# Redesigning a minibinder against a VOC family protein

How can a small protein cover a surface that mixes aromatic rings, exposed backbone and charged loops? Rings generally suit nonpolar neighbours, while polar groups need new hydrogen-bond partners when they lose water. A site on a VOC family protein from a Planctomycetota bacterium poses this problem for an 87-residue minibinder. All structures and binding effects here are computed, and none of the binders was made or tested.

Target sequence: MNVQGLFYAFIYVSDLERSKKFYGETLGWKPGTIEKDVAGFSFGDAYLVIHADNRKEGKGQYGGGMWIAVKVDNVAGAHAELKANGVRVGEILKQPWGEHQFYFDDPDGYHWSFGQHVAPSN

Starting binder: GKYKSPSVLLQEDENGDIIRALAIVQTDYEALIVAFKKDAKGVSVLSQNLPDELADEVMEAYEKNKGKSLKELAEIAKQVVIDYLNQ

Backbone model:
Amino acid sequence: MNVQGLFYAFIYVSDLERSKKFYGETLGWKPGTIEKDVAGFSFGDAYLVIHADNRKEGKGQYGGGMWIAVKVDNVAGAHAELKANGVRVGEILKQPWGEHQFYFDDPDGYHWSFGQHVAPSN
Amino acid sequence: GKYKSPSVLLQEDENGDIIRALAIVQTDYEALIVAFKKDAKGVSVLSQNLPDELADEVMEAYEKNKGKSLKELAEIAKQVVIDYLNQ
């Protein structure tokens, strides 16, 4: 089997305008076209779709046991930028194998991490 | 036959070229999605949450309209989904 990559990720959000500001402005991810109840954002070669939660069932259940790890070119810079923008960010964890990473949640509790491979510590 | 919030999302690359288009039609329970992605190998299509009959209709419409822009393909797929739900 030859996997070609992530086609898209889709999440429901409780407040579309709040989440559009988070992904588009706070994270700085490039938005797709403007729509009433849905928005899309590019992150690397991947695409995130956020949709207003118009369901009759399942509404209000967000976050759940998944983390999405995203590679960034400057994890220390990203950490400082998000913290300055008011995001509650975890400490930068410096793993002995060279990965430097921190965690944060979006406004609904969806879990993210930004990571950068930095040369292993001696 | 009930739906809400039909949309077409377009993702552009750094040159302004459309590289991904999604037709999204929300029902009371889930989003029905037809997604198109363009890369060096051509156009890929994927459907999510579509009943088999509807997925077949979408694929037939895609085959008849190969070569159109991703925006056009997504608009066509969106309408196929809407028409199915109104039956």

Each trial modifies the working design, the best so far, and is compared with it. Residues belong to the binder unless identified as the target's.

## Trial 1: L9F, R20D and A31P

L9 in strand 1 rests against target E35, V38, A39 and V49. R20 in strand 2 contacts target Y47 and hydrogen-bonds to the target backbone at F7 and D45. A31 in strand 3 touches target F10, and its backbone bonds to target Y12.

The replacements make predicted binding far worse, and no reliable pose emerges. Phenylalanine may crowd its neighbours, aspartate lacks arginine's reach, and proline may distort the strand.

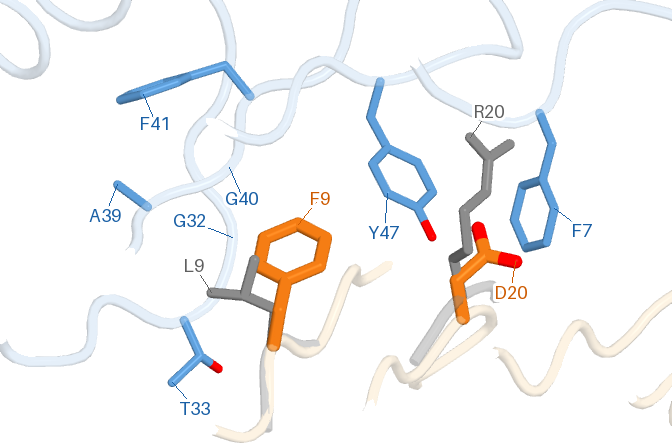
L9F and R20D near target F7, A39 and Y47, with old side chains gray, new ones orange and target residues blue. Here and below, any dashes link polar atoms that lie close in one sampled model; some don't hold up in repeat predictions, and the text doesn't count them.

## Trial 2: I33T and A35R

In strand 3, I33 lies against target Y8 and F10, and A35 against target F7 and Y8.

With both replacements in place, the binder is predicted to fall far short of the working design. Its placement becomes uncertain, plausibly because polar and charged groups cover these rings poorly.

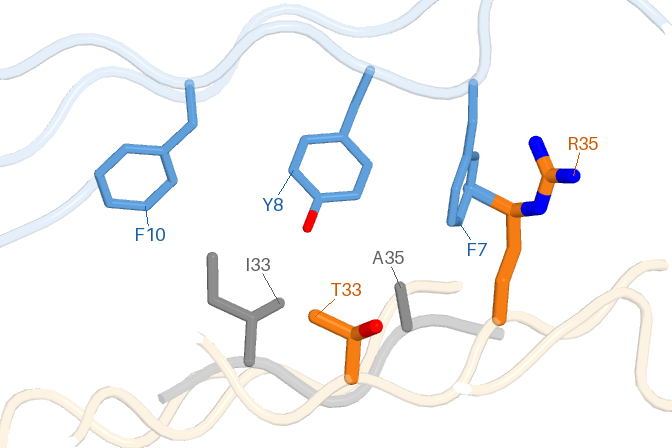
I33T and A35R beside target F7, Y8 and F10.

## Trial 3: L10N, R20D and E30L

L10 in strand 1 touches target T33 and pairs with its backbone. R20 reaches target F7, D45 and Y47, while loop residue E30 grazes target Y12.

For this combination, predicted binding is lower. N10 keeps the backbone bonds but loses the packing, and D20 only brushes target Y47. These losses probably outweigh a new bond from Q11 to target K30.

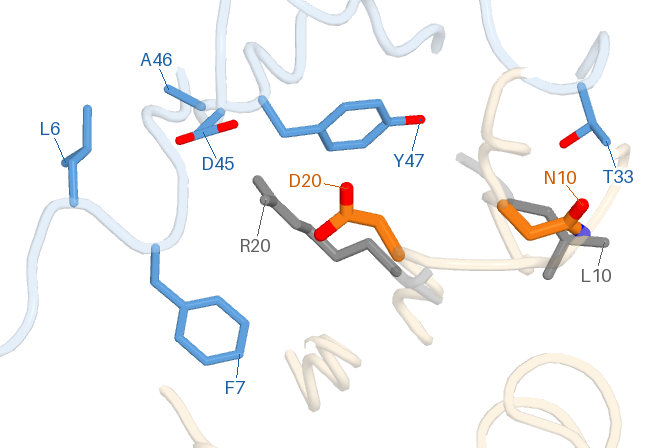
L10N and R20D with target F7, T33, D45 and Y47.

## Trial 4: L10T, Y29W and F36Q

L10 rests on target T33 and loop residue Y29 on target E57, while F36 in strand 3 scarcely meets target F7.

Per the model, these replacements probably lower affinity. T10 adds a backbone bond to target Y47 but loses its packing; the other two positions keep their contacts. As in trial 3, losing leucine's nonpolar surface may matter.

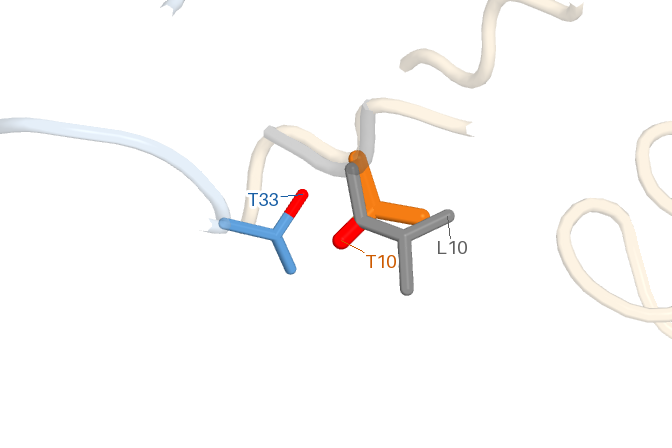
L10T beside target T33.

## Trial 5: S7K, E12W and D13Q

S7 in strand 1 contacts target E35. E12, at that strand's end, and loop residue D13 both bond through their backbones to target K30.

If these replacements are introduced, the predicted verdict is severe impairment. The model cannot place the binder securely, so contacts offer no explanation.

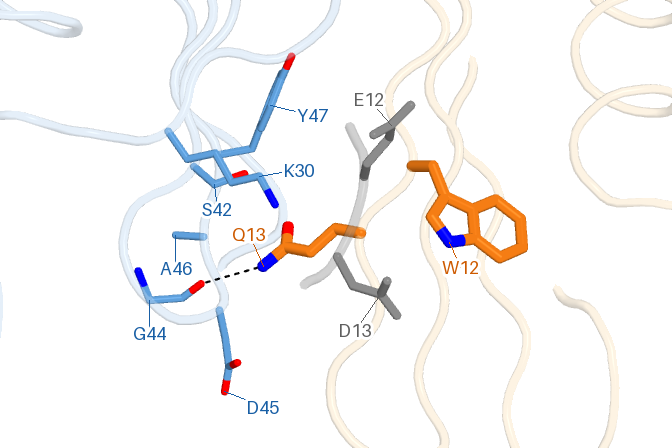
E12W and D13Q near target K30, S42 and D45.

## Trial 6: A31S and S44D

A31 meets target F10 and Y12, and S44 in strand 4 lies against target F7.

The pair leaves predicted binding about the same, and the starting binder remains the working design. Both positions keep their contacts. S31 adds a hydrogen bond to target Y12, while Q26 shifts from that residue to bond with target H51 and N54. The exchange of partners may bring little net gain.

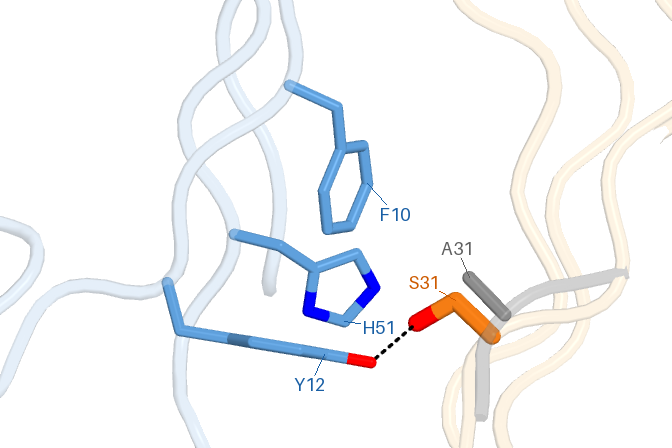
A31S among target F10, Y12 and H51.

## Trial 7: Q11I, E12Y and L22W

Q11 in strand 1 bonds to target S42 and touches target Y47. The E12 backbone bonds to target K30, and L22 in strand 2 contacts target Y8 and Y47.

With these replacements in place, the binder is predicted to outbind the working design, and all three are carried forward. I11 trades the hydrogen bond for packing against target F41, W22 additionally reaches target V49, and binder Y12 keeps the backbone bond. Broader nonpolar coverage probably helps, although no single replacement can be credited.

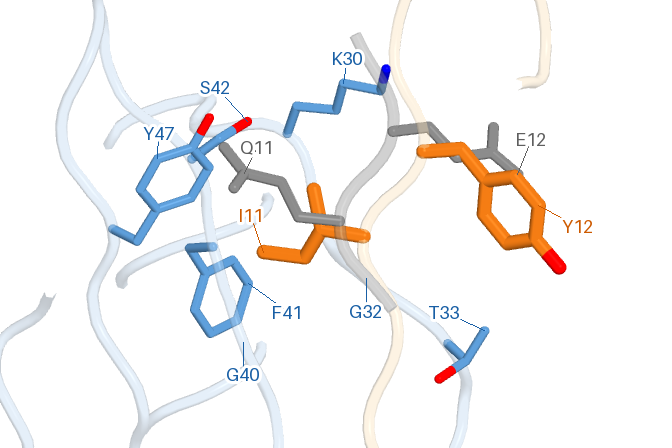
Q11I and E12Y near target K30, F41, S42 and Y47.

## Trial 8: I19W, Y29W and Q48I

I19 in strand 2 skims target Y47, Y29 contacts target E57, and Q48 in strand 4 hydrogen-bonds to target Y8.

For this set, computed binding is far lower. W19 settles against target Y47 and W29 keeps its contact, but I48 has no lasting partner, and A35 also loses target Y8. Isoleucine cannot supply glutamine's hydrogen bond, which may contribute.

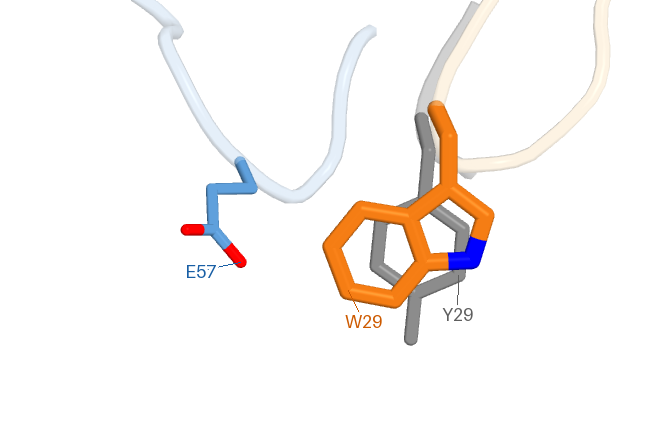
Y29W beside target E57.

## Trial 9: S7A, L10D and I33N

S7 now lies at the fringe of target V38. L10 pairs with target T33, and I33 covers target Y8 and F10.

Per the model, these replacements probably reduce affinity sharply. No dependable arrangement is found, perhaps because two nonpolar contacts give way to groups that are costly to remove from water.

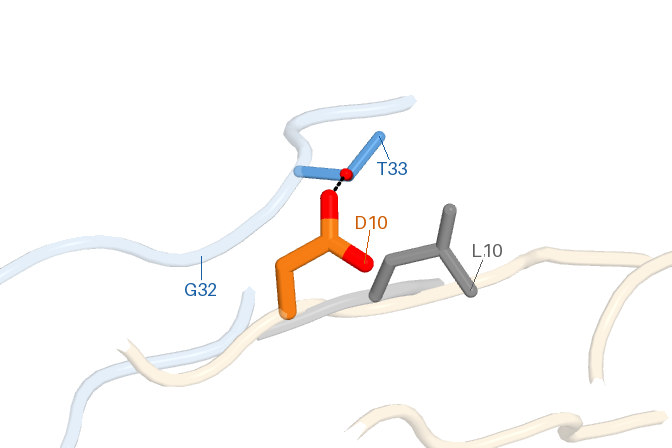
L10D beside target G32 and T33.

## Trial 10: K4R, E14Y and I33L

In the loops, K4 touches target N54 and bonds to its backbone, while E14 grazes target K30. I33 contacts target Y8 and F10.

If all three are replaced, the computed result is a large impairment. R4 keeps the bond without the packing, and L33 still meets both rings, but L9, A35 and S44 lose contacts. A change in side-chain shape may subtly shift the sheet.

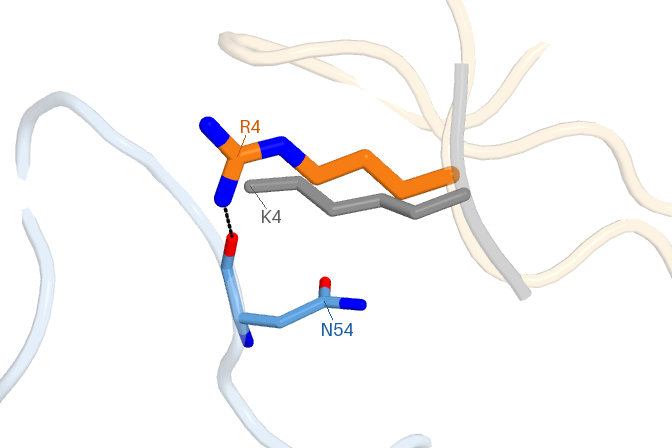
K4R beside target N54.

## Trial 11: L9K, D28S and L46I

L9 nestles among target V38, A39, G40 and V49. Loop residue D28 touches target K56 and pairs with its backbone, while L46 in strand 4 contacts target F7.

These replacements make modelled binding far worse and leave the pose unresolved. Putting lysine's charge into a nonpolar patch is one likely cause.

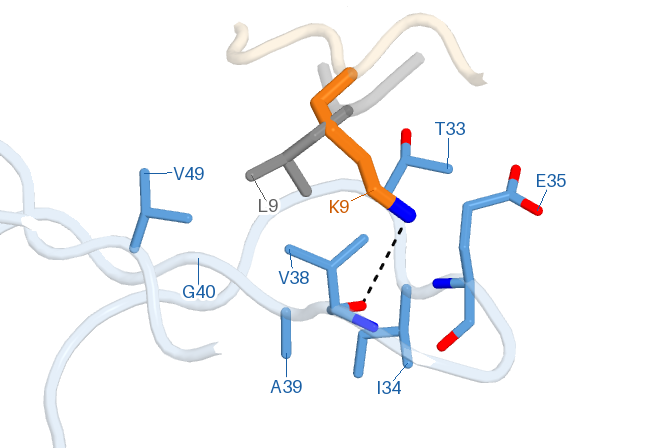
L9K among target V38, A39, G40 and V49.

## Trial 12: V8A and I24V

Both residues make only glancing contact: V8 in strand 1 with target T33 and E35, and I24 in strand 2 with target V38, V49 and H51.

With the pair in place, the binder is expected to outbind the working design, and both replacements are kept. Neither new side chain gains contacts, but S7 and L9 regain their packing against target E35. Less bulk may let neighbouring residues sit closer.

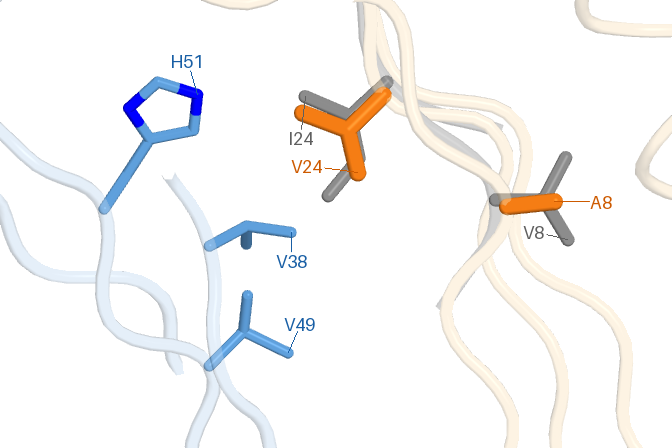
V8A and I24V with target V38, V49 and H51.

## Trial 13: V24I and Q48S

V24 lightly touches target H51, and Q48 bonds to target Y8.

For these replacements, predicted binding is far lower. I24 recovers only marginal contacts, S48 makes no persistent ones, and A35 again loses target Y8. Serine is probably too short to substitute for glutamine, though restoring bulk at position 24 may also hurt.

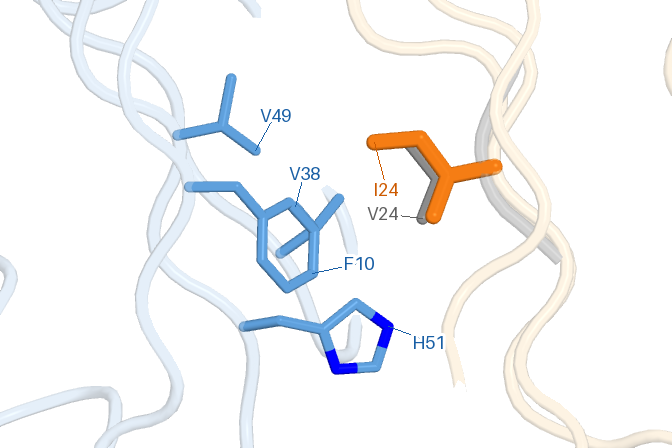
V24I near target F10, V38, V49 and H51.

## Trial 14: Q26N, Y29K and Q48L

Q26 in strand 2 bonds to target Y12 and lies against target H51. Y29 meets target E57, and Q48 bonds to target Y8.

Per the model, affinity probably drops steeply, and no trustworthy pose remains. Leucine's side chain cannot hydrogen-bond, and asparagine may hold its amide too far from its partner.

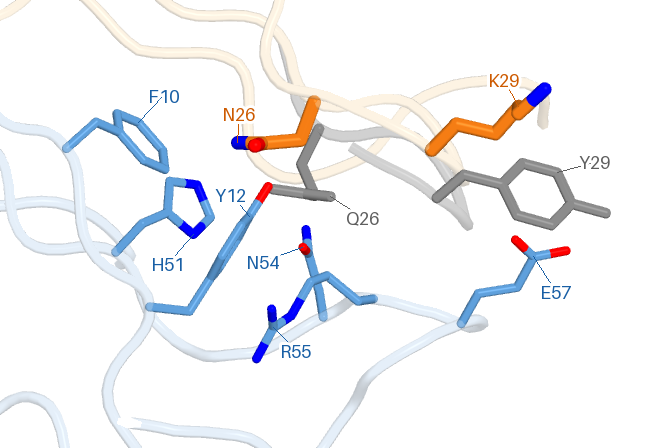
Q26N and Y29K near target Y12, H51 and E57.

## Trial 15: E30M and S44D

E30 brushes target Y12 and R55, while S44 rests on target F7.

If both replacements are made, the predicted verdict is a large impairment. M30 stays peripheral and D44 keeps its contact, but L9 loses target E35 and V38. Local contacts do not explain the drop. S44D is tolerated in trial 6, so E30M or the changed background may be responsible.

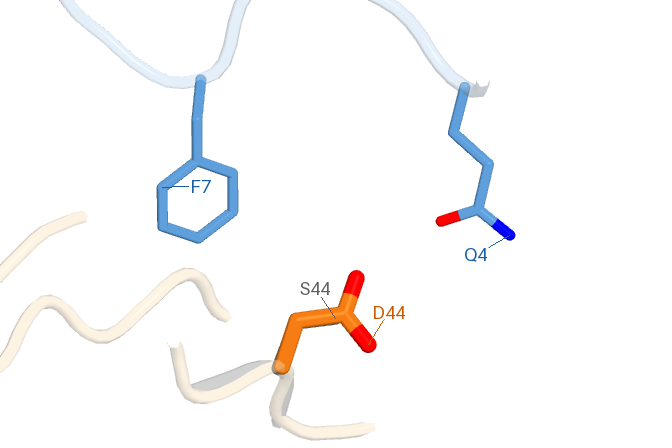
S44D beside target Q4 and F7.

## Trial 16: Q26I and S44F

Q26 engages target Y12 and H51, and S44 touches target F7.

The pair makes computed binding far worse, with no well-defined complex. Isoleucine removes a hydrogen-bonding amide, and phenylalanine may be too large for serine's place.

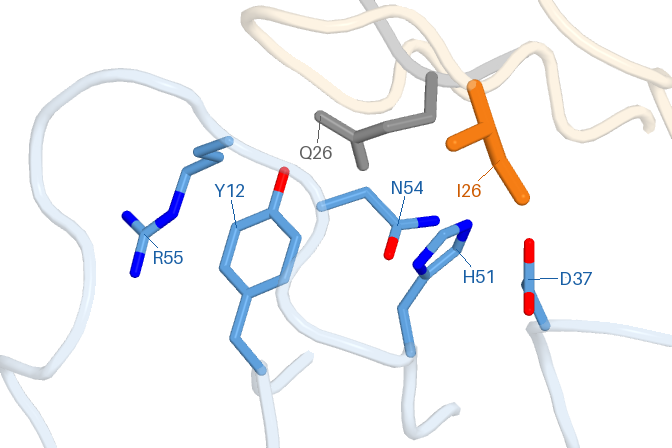
Q26I, laid onto the earlier design's pose, near target Y12, H51 and N54.

## Trial 17: K4E, R20V and E30W

K4 bonds to the target backbone at N54. R20 does so at target F7 and also contacts target Y47, while E30 skims target Y12 and R55.

With these replacements in place, the binder is predicted to trail the working design by a wide margin. Its position is uncertain, but neither glutamate nor valine can donate the original side-chain hydrogen bonds, which may contribute.

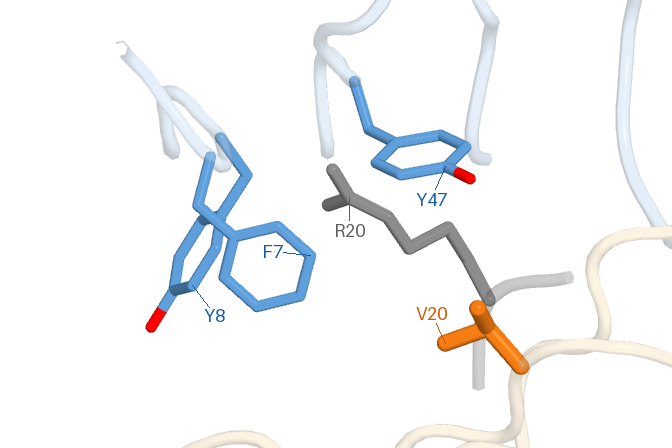
R20V beside target F7, Y8 and Y47.

## Trial 18: R20W, D28H and A35L

R20 lies against target F7 and Y47, D28 forms a salt bridge with target K56, and A35 meets target F7 and Y8.

For this set, modelled binding is far lower, and no convincing pose appears. Crowding at the rings and removal of the negative charge are both plausible causes.

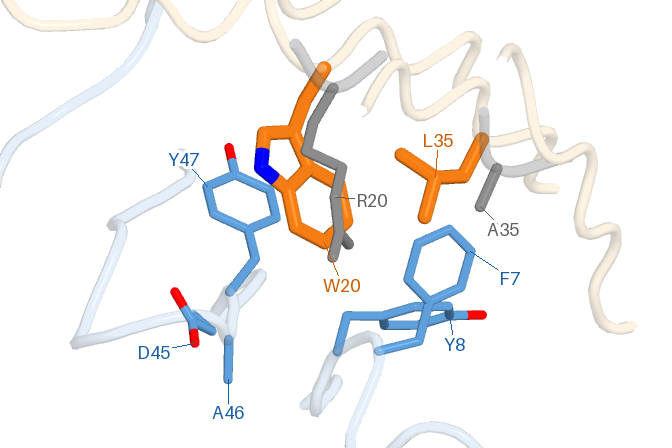
R20W and A35L near target F7, Y8 and Y47.

## Trial 19: W22F, D28E and Y29D

W22 spans target Y8, Y47 and V49. D28 pairs with target K56, and Y29 rests on target E57.

Per the model, these replacements probably weaken affinity greatly. F22 loses target Y47, E28 keeps the backbone bond but not the salt bridge, and D29 retains only faint contact. The smaller ring, altered carboxylate reach and repulsion from target E57 may all contribute.

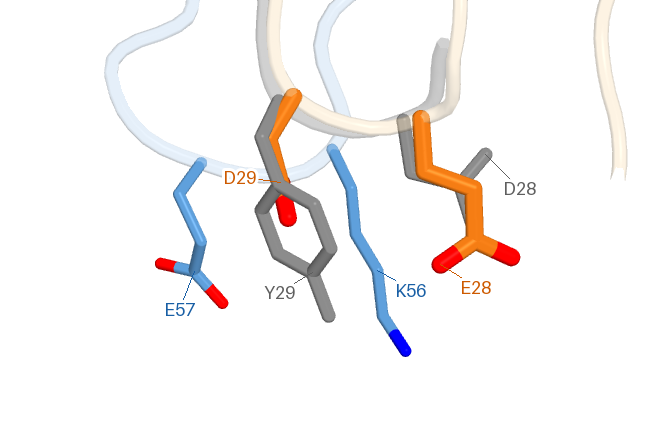
D28E and Y29D beside target K56 and E57.

## The design with V8A, Q11I, E12Y, L22W and I24V

The best design comes from trial 12 and includes the replacements of trial 7. It is predicted to bind far better than the starting binder, with a confidently modelled interface.

Final sequence: GKYKSPSALLIYDENGDIIRAWAVVQTDYEALIVAFKKDAKGVSVLSQNLPDELADEVMEAYEKNKGKSLKELAEIAKQVVIDYLNQ

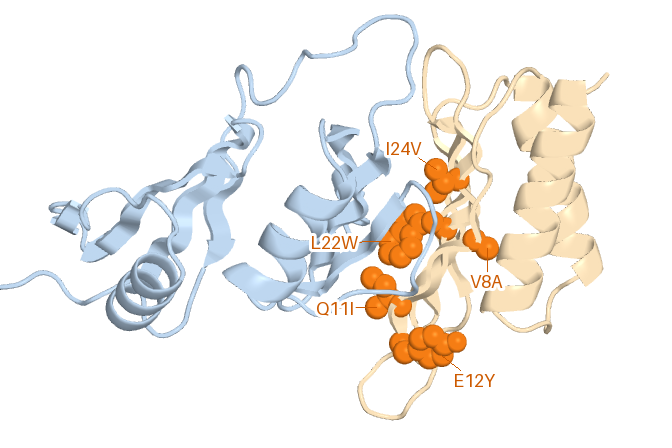
The whole final complex, with the target pale blue, the binder pale orange and side chains that differ from the start as orange spheres.

## What this target wants from a binder

The predictions favor a closely fitted, largely nonpolar sheet face. L9 covers the patch around target V38, I11 meets target F41 and Y47, and the broad W22 ring spans target Y8, Y47 and V49. A31, I33, A35 and L46 cover the rings of target F7, Y8 and F10. The smaller A8 and V24 are favored as a pair.

Around this face, the model prefers polar groups with the right reach: R20 for the target backbone at F7, Q26 for target Y12, Q48 for target Y8, and D28 for target K56. Backbone bonds from positions 10, 12 and 13 hold target T33 and K30, with leucine preferred at 10.

Because replacements come in groups, these individual preferences remain inferences. Together, the predictions argue against polar or charged side chains at 9, 10 and 33, extra bulk at 35, and replacing the hydrogen-bonding residues at 20, 26, 28 and 48.